User: The target is a Propionibacteriaceae protein containing a glycosyl transferase family 28 C-terminal domain, and the sequence may cover only that domain. Where does this nanobody sit on it?

Target: MRTDIVCTIGTDHHQFGRLLDWLDDWLEAHPQYRATTLVQHGQSRPSRLARNQSFMPWAELVEMMANCQVVITHAGPASLFEARAAGHLPICVPRDPGLEEIVDAHQQRFARLLARDELVALCENRADFEAALNRFVTDPASQVVEYDQNRVARTVANLDTIMAEFAAKRTRRRR

Starting nanobody: QVQLQESGGGLVQPGGSLRLSCAASGTDVSLYRMGWYRQAPGKERELVASITPKSNAVYAESVEGRFTISRDNVKNTLYLQMNSLKPEDTAMYYCRDNRKSSWGQGTQVTVSS

Computed backbone of the complex, before any changes:
Amino acid sequence: MRTDIVCTIGTDHHQFGRLLDWLDDWLEAHPQYRATTLVQHGQSRPSRLARNQSFMPWAELVEMMANCQVVITHAGPASLFEARAAGHLPICVPRDPGLEEIVDAHQQRFARLLARDELVALCENRADFEAALNRFVTDPASQVVEYDQNRVARTVANLDTIMAEFAAKRTRRRR
Amino acid sequence: QVQLQESGGGLVQPGGSLRLSCAASGTDVSLYRMGWYRQAPGKERELVASITPKSNAVYAESVEGRFTISRDNVKNTLYLQMNSLKPEDTAMYYCRDNRKSSWGQGTQVTVSS
Repeated sequence: MRTDIVCTIGTDHHQFGRLLDWLDDWLEAHPQYRATTLVQHGQSRPSRLARNQSFMPWAELVEMMANCQVVITHAGPASLFEARAAGHLPICVPRDPGLEEIVDAHQQRFARLLARDELVALCENRADFEAALNRFVTDPASQVVEYDQNRVARTVANLDTIMAEFAAKRTRRRR
Repeated sequence: QVQLQESGGGLVQPGGSLRLSCAASGTDVSLYRMGWYRQAPGKERELVASITPKSNAVYAESVEGRFTISRDNVKNTLYLQMNSLKPEDTAMYYCRDNRKSSWGQGTQVTVSS
């Protein structure tokens, strides 16, 4: 069975129903992709329309990414960088602490850093998500990327700096 | 050590055909996403076609229906069959394992009336 779309939202205990709702609504309008979309949903509820797997060994997820056409993921570094290594520009929907999807804004900050370097297709609202997914399924070549180790190294260096500045700001505010 | 050697380019008339080959050593063409890219003078390099380990292929809109990417796992070789060639297809063509950071020498395709 061919898998065209792989969506992984990690294993965080917080629900990520917002992304699942966006994907389900899109699949409602695109029934041809329902049987070929796989959602690894962790501790969140499953997708109503896609194929679901709550937990998947990392090696299996890597194989699915290597052979699919589109990767949708939260802003987990392992998932994002593996999607790029498999040749995808991932659709990245970061978890939002204001919606109780995660404890702080680290996913949003990371995703926005990656988007500045054009390493992800950042989607922070439904309209951007639907536009990116529509574009990538109608023109799959548009989401194929080269693995660029120098861009990955630069992004990691920037993340370290941003996380250090974030920690420093928190410390000063709590004194 | 991974090496990719492109060949099969040449001069052809519009409407003609060519088959490009990419012989691989030090890697297996079935392990990772493989692709054909091209670069015309004064332009950025662009993806032409890509193929996954399970042979799912995607194409740039400009070549869809005219070009076919394939591979022969026995010969460890990636191919690009190019039909109905146009002057706009004139470029240096490169193959690439998407995990490799460097480019090979390429093979020149020239479509001229």

Expert: The modelled site spans helical residues, including target E63, N67, A85 and A86, and a loop from target P140 to Y147. The binder's CDR2 meets target N67, while its CDR3 and framework surround target E146. Numbering is sequential along each chain, not by an antibody scheme. All structures and outcomes here are computed, with a predicted interface score standing in for an assay.

User: What happens with S to V at position 50 and K to Q at position 54?

Expert: The mutant ranks far lower, so the start remains the working design. Binder S50 rested against target V144, and binder K54 formed a salt bridge with target E63. Neutral glutamine cannot keep that charge pair, which may matter, but the mutant has no reliable placement and neither edit is tested alone.

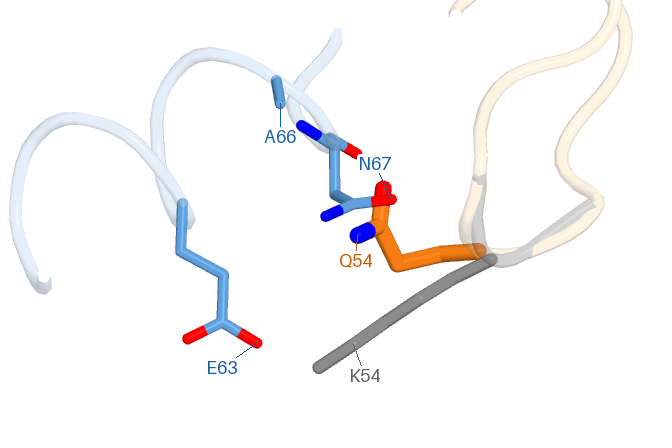
K to Q at position 54, overlaid on the earlier pose near target E63, A66 and N67, with the old side chain gray, the new orange and target residues blue. Here and below, any dashes link polar atoms that lie close in one sampled model; the text counts only contacts that most of the models share.

User: What about T to R at position 52, N to Y at 56 and Y to Q at 59?

Expert: It is predicted to bind more weakly and is dropped. Binder T52 and N56 both contacted target N67, while binder Y59 only grazed the loop. The new arrangement is uncertain, though a long arginine may not fit where threonine sat.

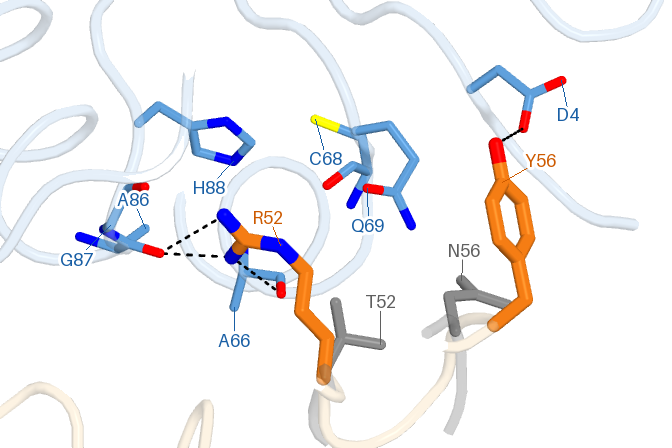
T to R at position 52 and N to Y at 56, near target D4, C68 and H88.

User: And N to R at position 56, Y to I at 59 and N to L at 98?

Expert: This ranks higher and becomes the working design. Binder R56 keeps the hydrogen bond to target N67's backbone and adds one to T3's, plus a salt bridge with target D4 and packing on Q69 and the like-charged R2. Binder I59 only brushes target A141. Binder L98 loses a hydrogen bond to target A85 but keeps its backbone pairing with Y147. Arginine's reach may help, although no edit is isolated.

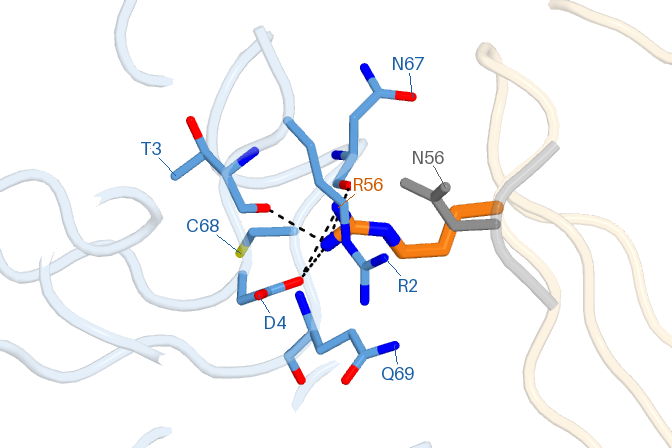
N to R at position 56, near target R2, T3, D4 and N67.

User: How does T to N at position 52 fare?

Expert: By the score it is far inferior, so threonine stays. In the working design, binder T52 both lies against target N67 and hydrogen bonds to it. Asparagine is also polar yet gives no dependable pose, suggesting that threonine's compact shape matters.

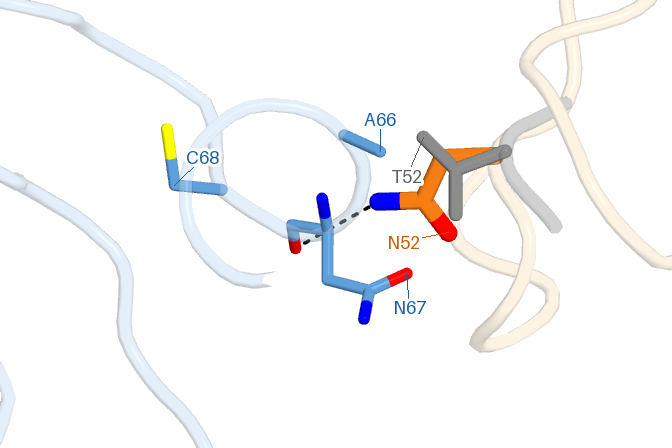
T to N at position 52, near target A66, N67 and C68.

User: What does R to W at position 96 do?

Expert: It ranks lower and is set aside. Binder R96 leaned on target E146, whereas tryptophan finds no lasting partner. Binder L98 gains packing but loses its backbone bond to target Y147, so the bulky ring may shift CDR3.

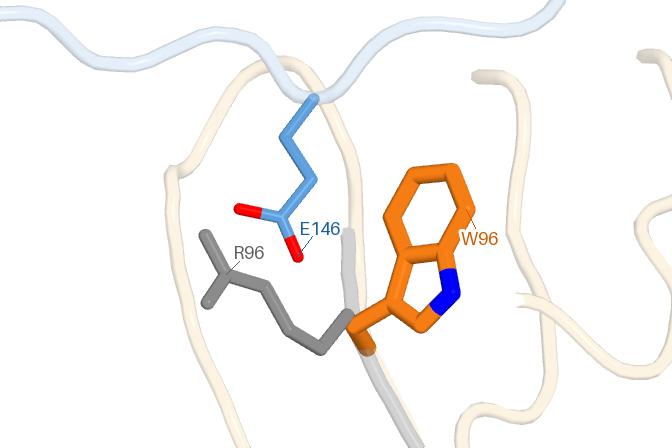
R to W at position 96, near target E146.

User: What about R to H at position 33, S to T at 50 and L to I at 98?

Expert: The mutant is predicted to bind much more weakly and is not kept. Binder R33 and L98 hydrogen bonded to the backbones of target A86 and Y147 respectively, while binder S50 skimmed target V144. Histidine may lack arginine's reach, but without a trustworthy pose the cause stays open.

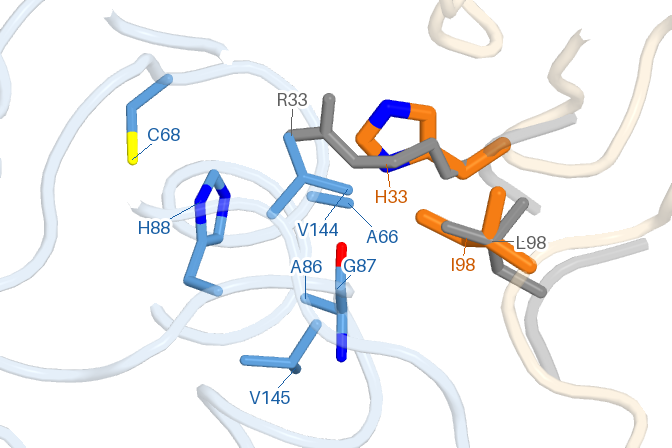
L to I at position 98 and R to H at 33, near target C68, A86 and V144.

User: And R to M at position 56 with L to Y at 98?

Expert: This is inferior by the score, leaving the working design unchanged. Binder M56 touches target C68 and Q69 without arginine's polar bonds. Binder Y98 lies along target V144 to E146 but loses the backbone pairing with Y147. Binder T52 also loses its hydrogen bond, although R96 gains one. The new packing apparently fails to cover the losses.

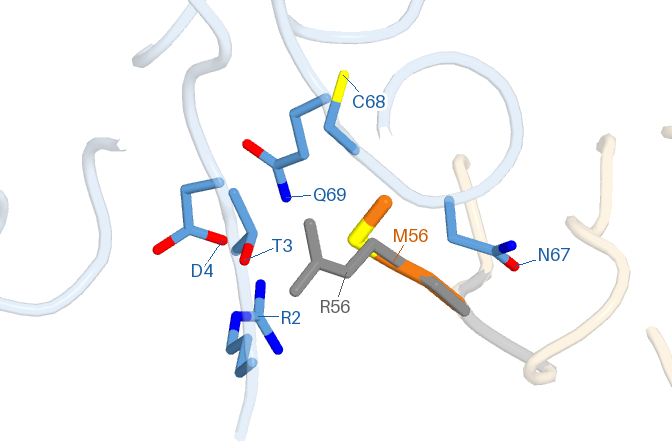
R to M at position 56, near target D4, C68 and Q69.

User: What comes of R to Y at position 56 and A to P at 57?

Expert: It is predicted to bind more tightly, and both edits carry forward. Binder Y56 trades arginine's polar bonds for packing against target R2 and N67, removing a positive charge beside R2. Binder position 57 makes no stable contact before or after, though proline may stiffen the loop. Either edit could be responsible.

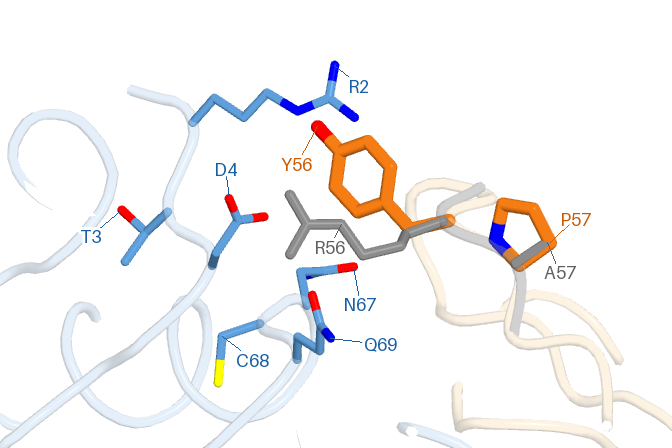
R to Y at position 56 and A to P at 57, near target R2, D4 and N67.

User: How about T to I at position 52, P to L at 53 and L to Y at 98?

Expert: It ranks far lower and is discarded. Isoleucine lacks the hydroxyl that binder T52 offered target N67, and the other edits alter residues contacting target A66 and Y147. The complex is too uncertain to show which matters most.

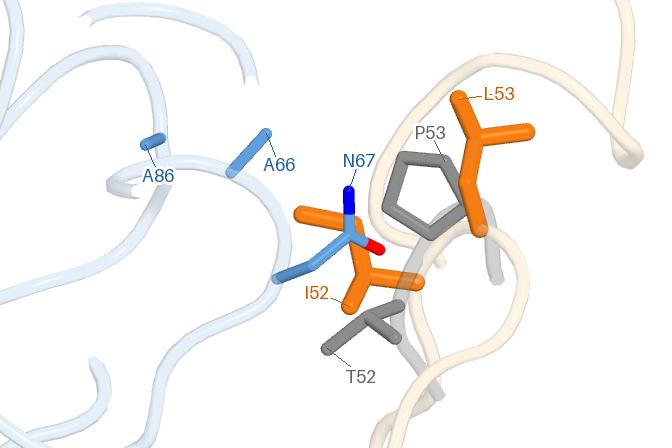
P to L at position 53 and T to I at 52, overlaid on the earlier pose near target A66, N67 and A86.

User: And T to I at position 52, K to S at 54 and L to K at 98?

Expert: The score marks it far inferior, so the working design stands. No clear pose emerges. The new side chains cannot reproduce binder T52's hydrogen bond to target N67 or binder K54's salt bridge with target E63, both plausible costs.

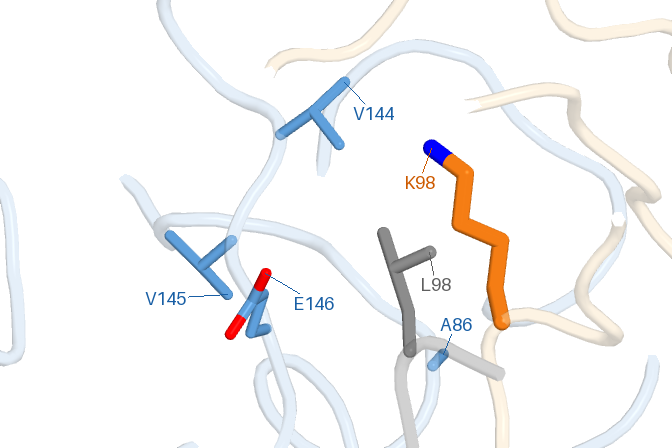
L to K at position 98, near target A86, V144 and E146.

User: What of P to R at position 53, Y to R at 56 and P to A at 57?

Expert: This is predicted to bind far more weakly and is dropped. The edits at 56 and 57 restore the previous working design, which had a defined pose, yet this mutant has none. That points to the replacement of binder P53, whose ring sat against target A66 and may shape CDR2.

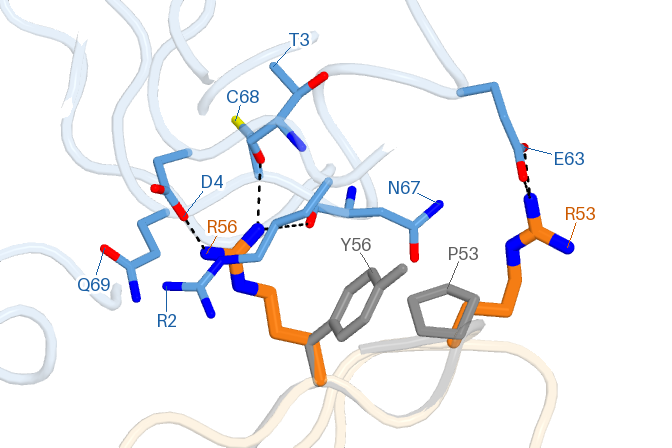
Y to R at position 56 and P to R at 53, near target R2, E63 and N67.

User: What happens with R to W at position 99?

Expert: The mutant ranks much lower, so arginine stays. Binder R99 formed a salt bridge with target E82 and rested on A85. With tryptophan the nanobody cannot be placed reliably, suggesting that this spot needs a positive charge or a slimmer side chain.

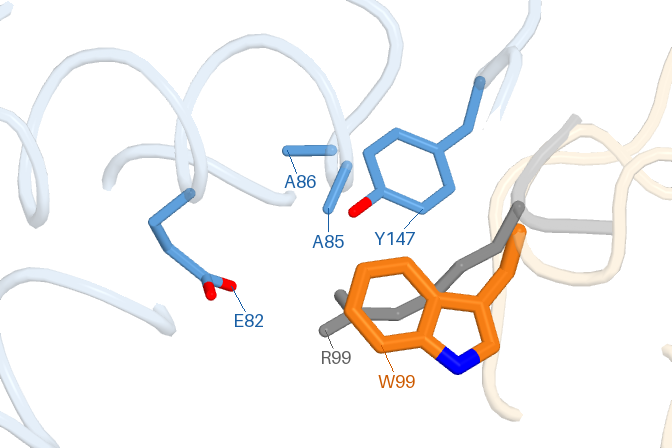
R to W at position 99, overlaid on the earlier pose near target E82 and A85.

User: And S to D at position 50, V to S at 58 and R to G at 96?

Expert: It is far inferior by the score, and none is kept. Binder V58 covered target P140 and A141, with binder S50 near target V144. Polar replacements may suit that nonpolar patch poorly, and glycine removes the side chain that met target E146. The pose is unresolved, so these are inferences.

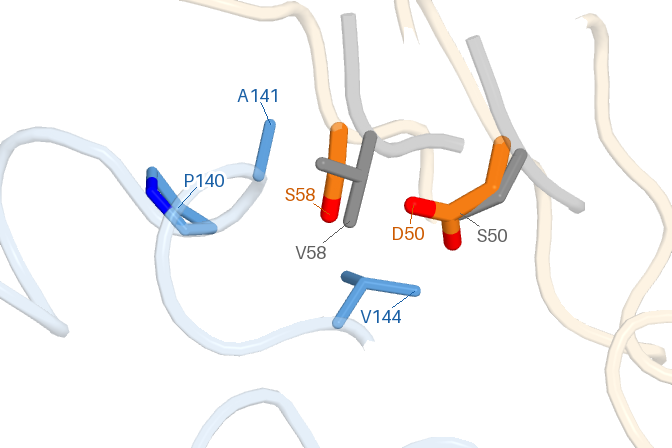
V to S at position 58 and S to D at 50, near target P140, A141 and V144.

User: How does R to I at position 96 fare?

Expert: It is superior by the score and becomes the working design. Binder I96 gives up the salt bridge with target E146 but still presses against that residue, which gains packing from binder L98 and a hydrogen bond from binder S101. Binder R33 adds a hydrogen bond to target H88. The smaller side chain may let its neighbours settle closer.

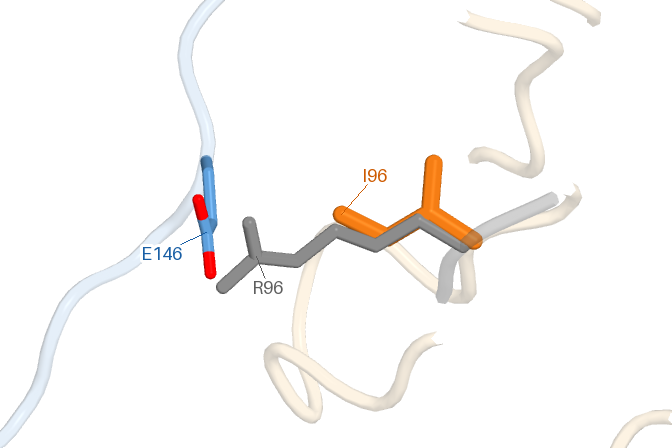
R to I at position 96, near target E146.

User: What about Y to H at position 56?

Expert: The prediction is that it binds far more weakly, so tyrosine remains. Binder Y56 lay against target R2 and N67, and histidine yields no convincing pose. Its smaller ring may cover that surface less well.

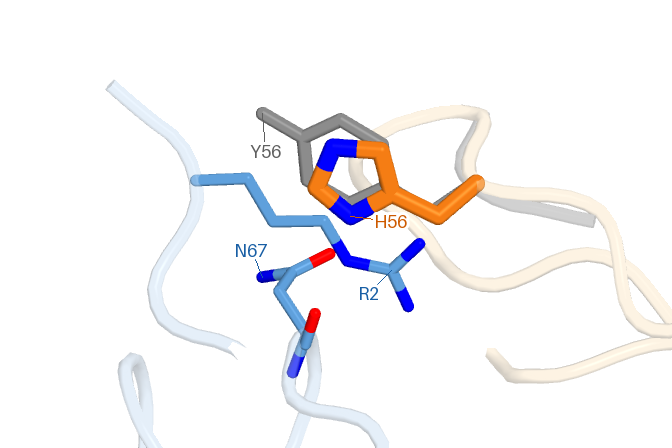
Y to H at position 56, overlaid on the earlier pose near target R2 and N67.

User: And T to L at position 52?

Expert: This ranks far lower and is not adopted. Binder L52 still touches target N67 but loses the hydrogen bond. Binder R33 loses its bonds to target C68, A86 and H88, contacting G87 and V144 instead, and binder Y56 gains a bond to target D4. Threonine thus seems to support the neighbouring polar network.

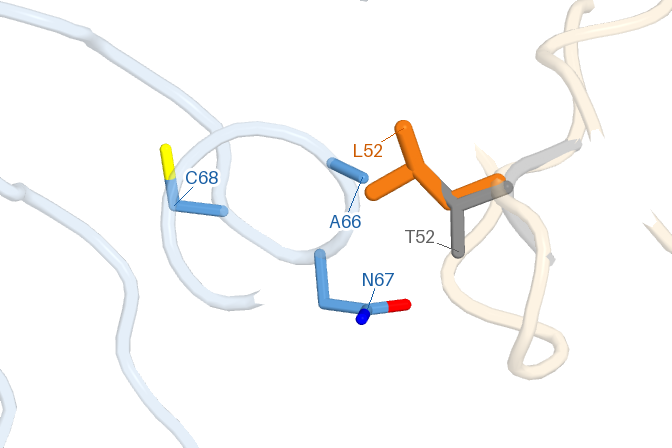
T to L at position 52, near target A66, N67 and C68.

User: What about P to G at position 53, I to V at 96 and S to Y at 101?

Expert: By the score it is much inferior, and the working design holds. Binder P53 met target A66 and N67, while binder I96 and S101 met target E146. Glycine may loosen CDR2 and tyrosine may crowd the glutamate, but there is no credible pose to check either idea.

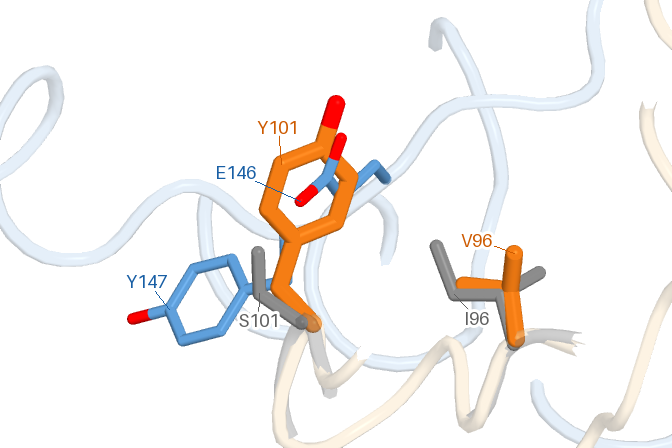
S to Y at position 101 and I to V at 96, overlaid on the earlier pose near target E146 and Y147.

User: Which design is best overall?

Expert: It is the one carrying N to Y at position 56, A to P at 57, Y to I at 59, R to I at 96 and N to L at 98. It ranks far higher than the start, with a confidently predicted interface.

Final nanobody: QVQLQESGGGLVQPGGSLRLSCAASGTDVSLYRMGWYRQAPGKERELVASITPKSYPVIAESVEGRFTISRDNVKNTLYLQMNSLKPEDTAMYYCIDLRKSSWGQGTQVTVSS

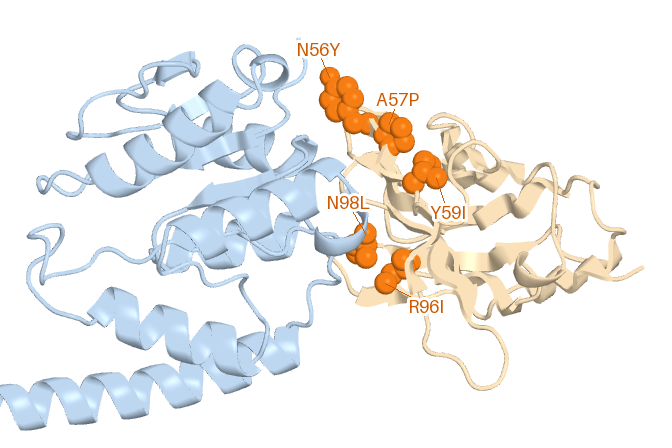
The whole final complex, with the target pale blue, the binder pale orange and side chains that differ from the start as orange spheres.

User: What does this target want from a binder?

Expert: Around target N67, the predictions favor a small hydroxyl-bearing binder T52, a rigid P53 and an aromatic Y56 alongside P57. They favor positive binder K54 and R99 opposite target E63 and E82, and a long binder R33 reaching the target backbone, though K54 and R33 are only edited in combination. Along the loop, they favor nonpolar binder L47 and V58 over target P140, A141 and V144. Binder I96, L98, S101 and W103 enclose target E146, with binder L98's backbone paired to target Y147.

They disfavor replacing binder T52, histidine at 56, and tryptophan at 96 or 99. A salt bridge is not automatically preferred, since designs that give one up at binder position 56 or 96 can rank higher.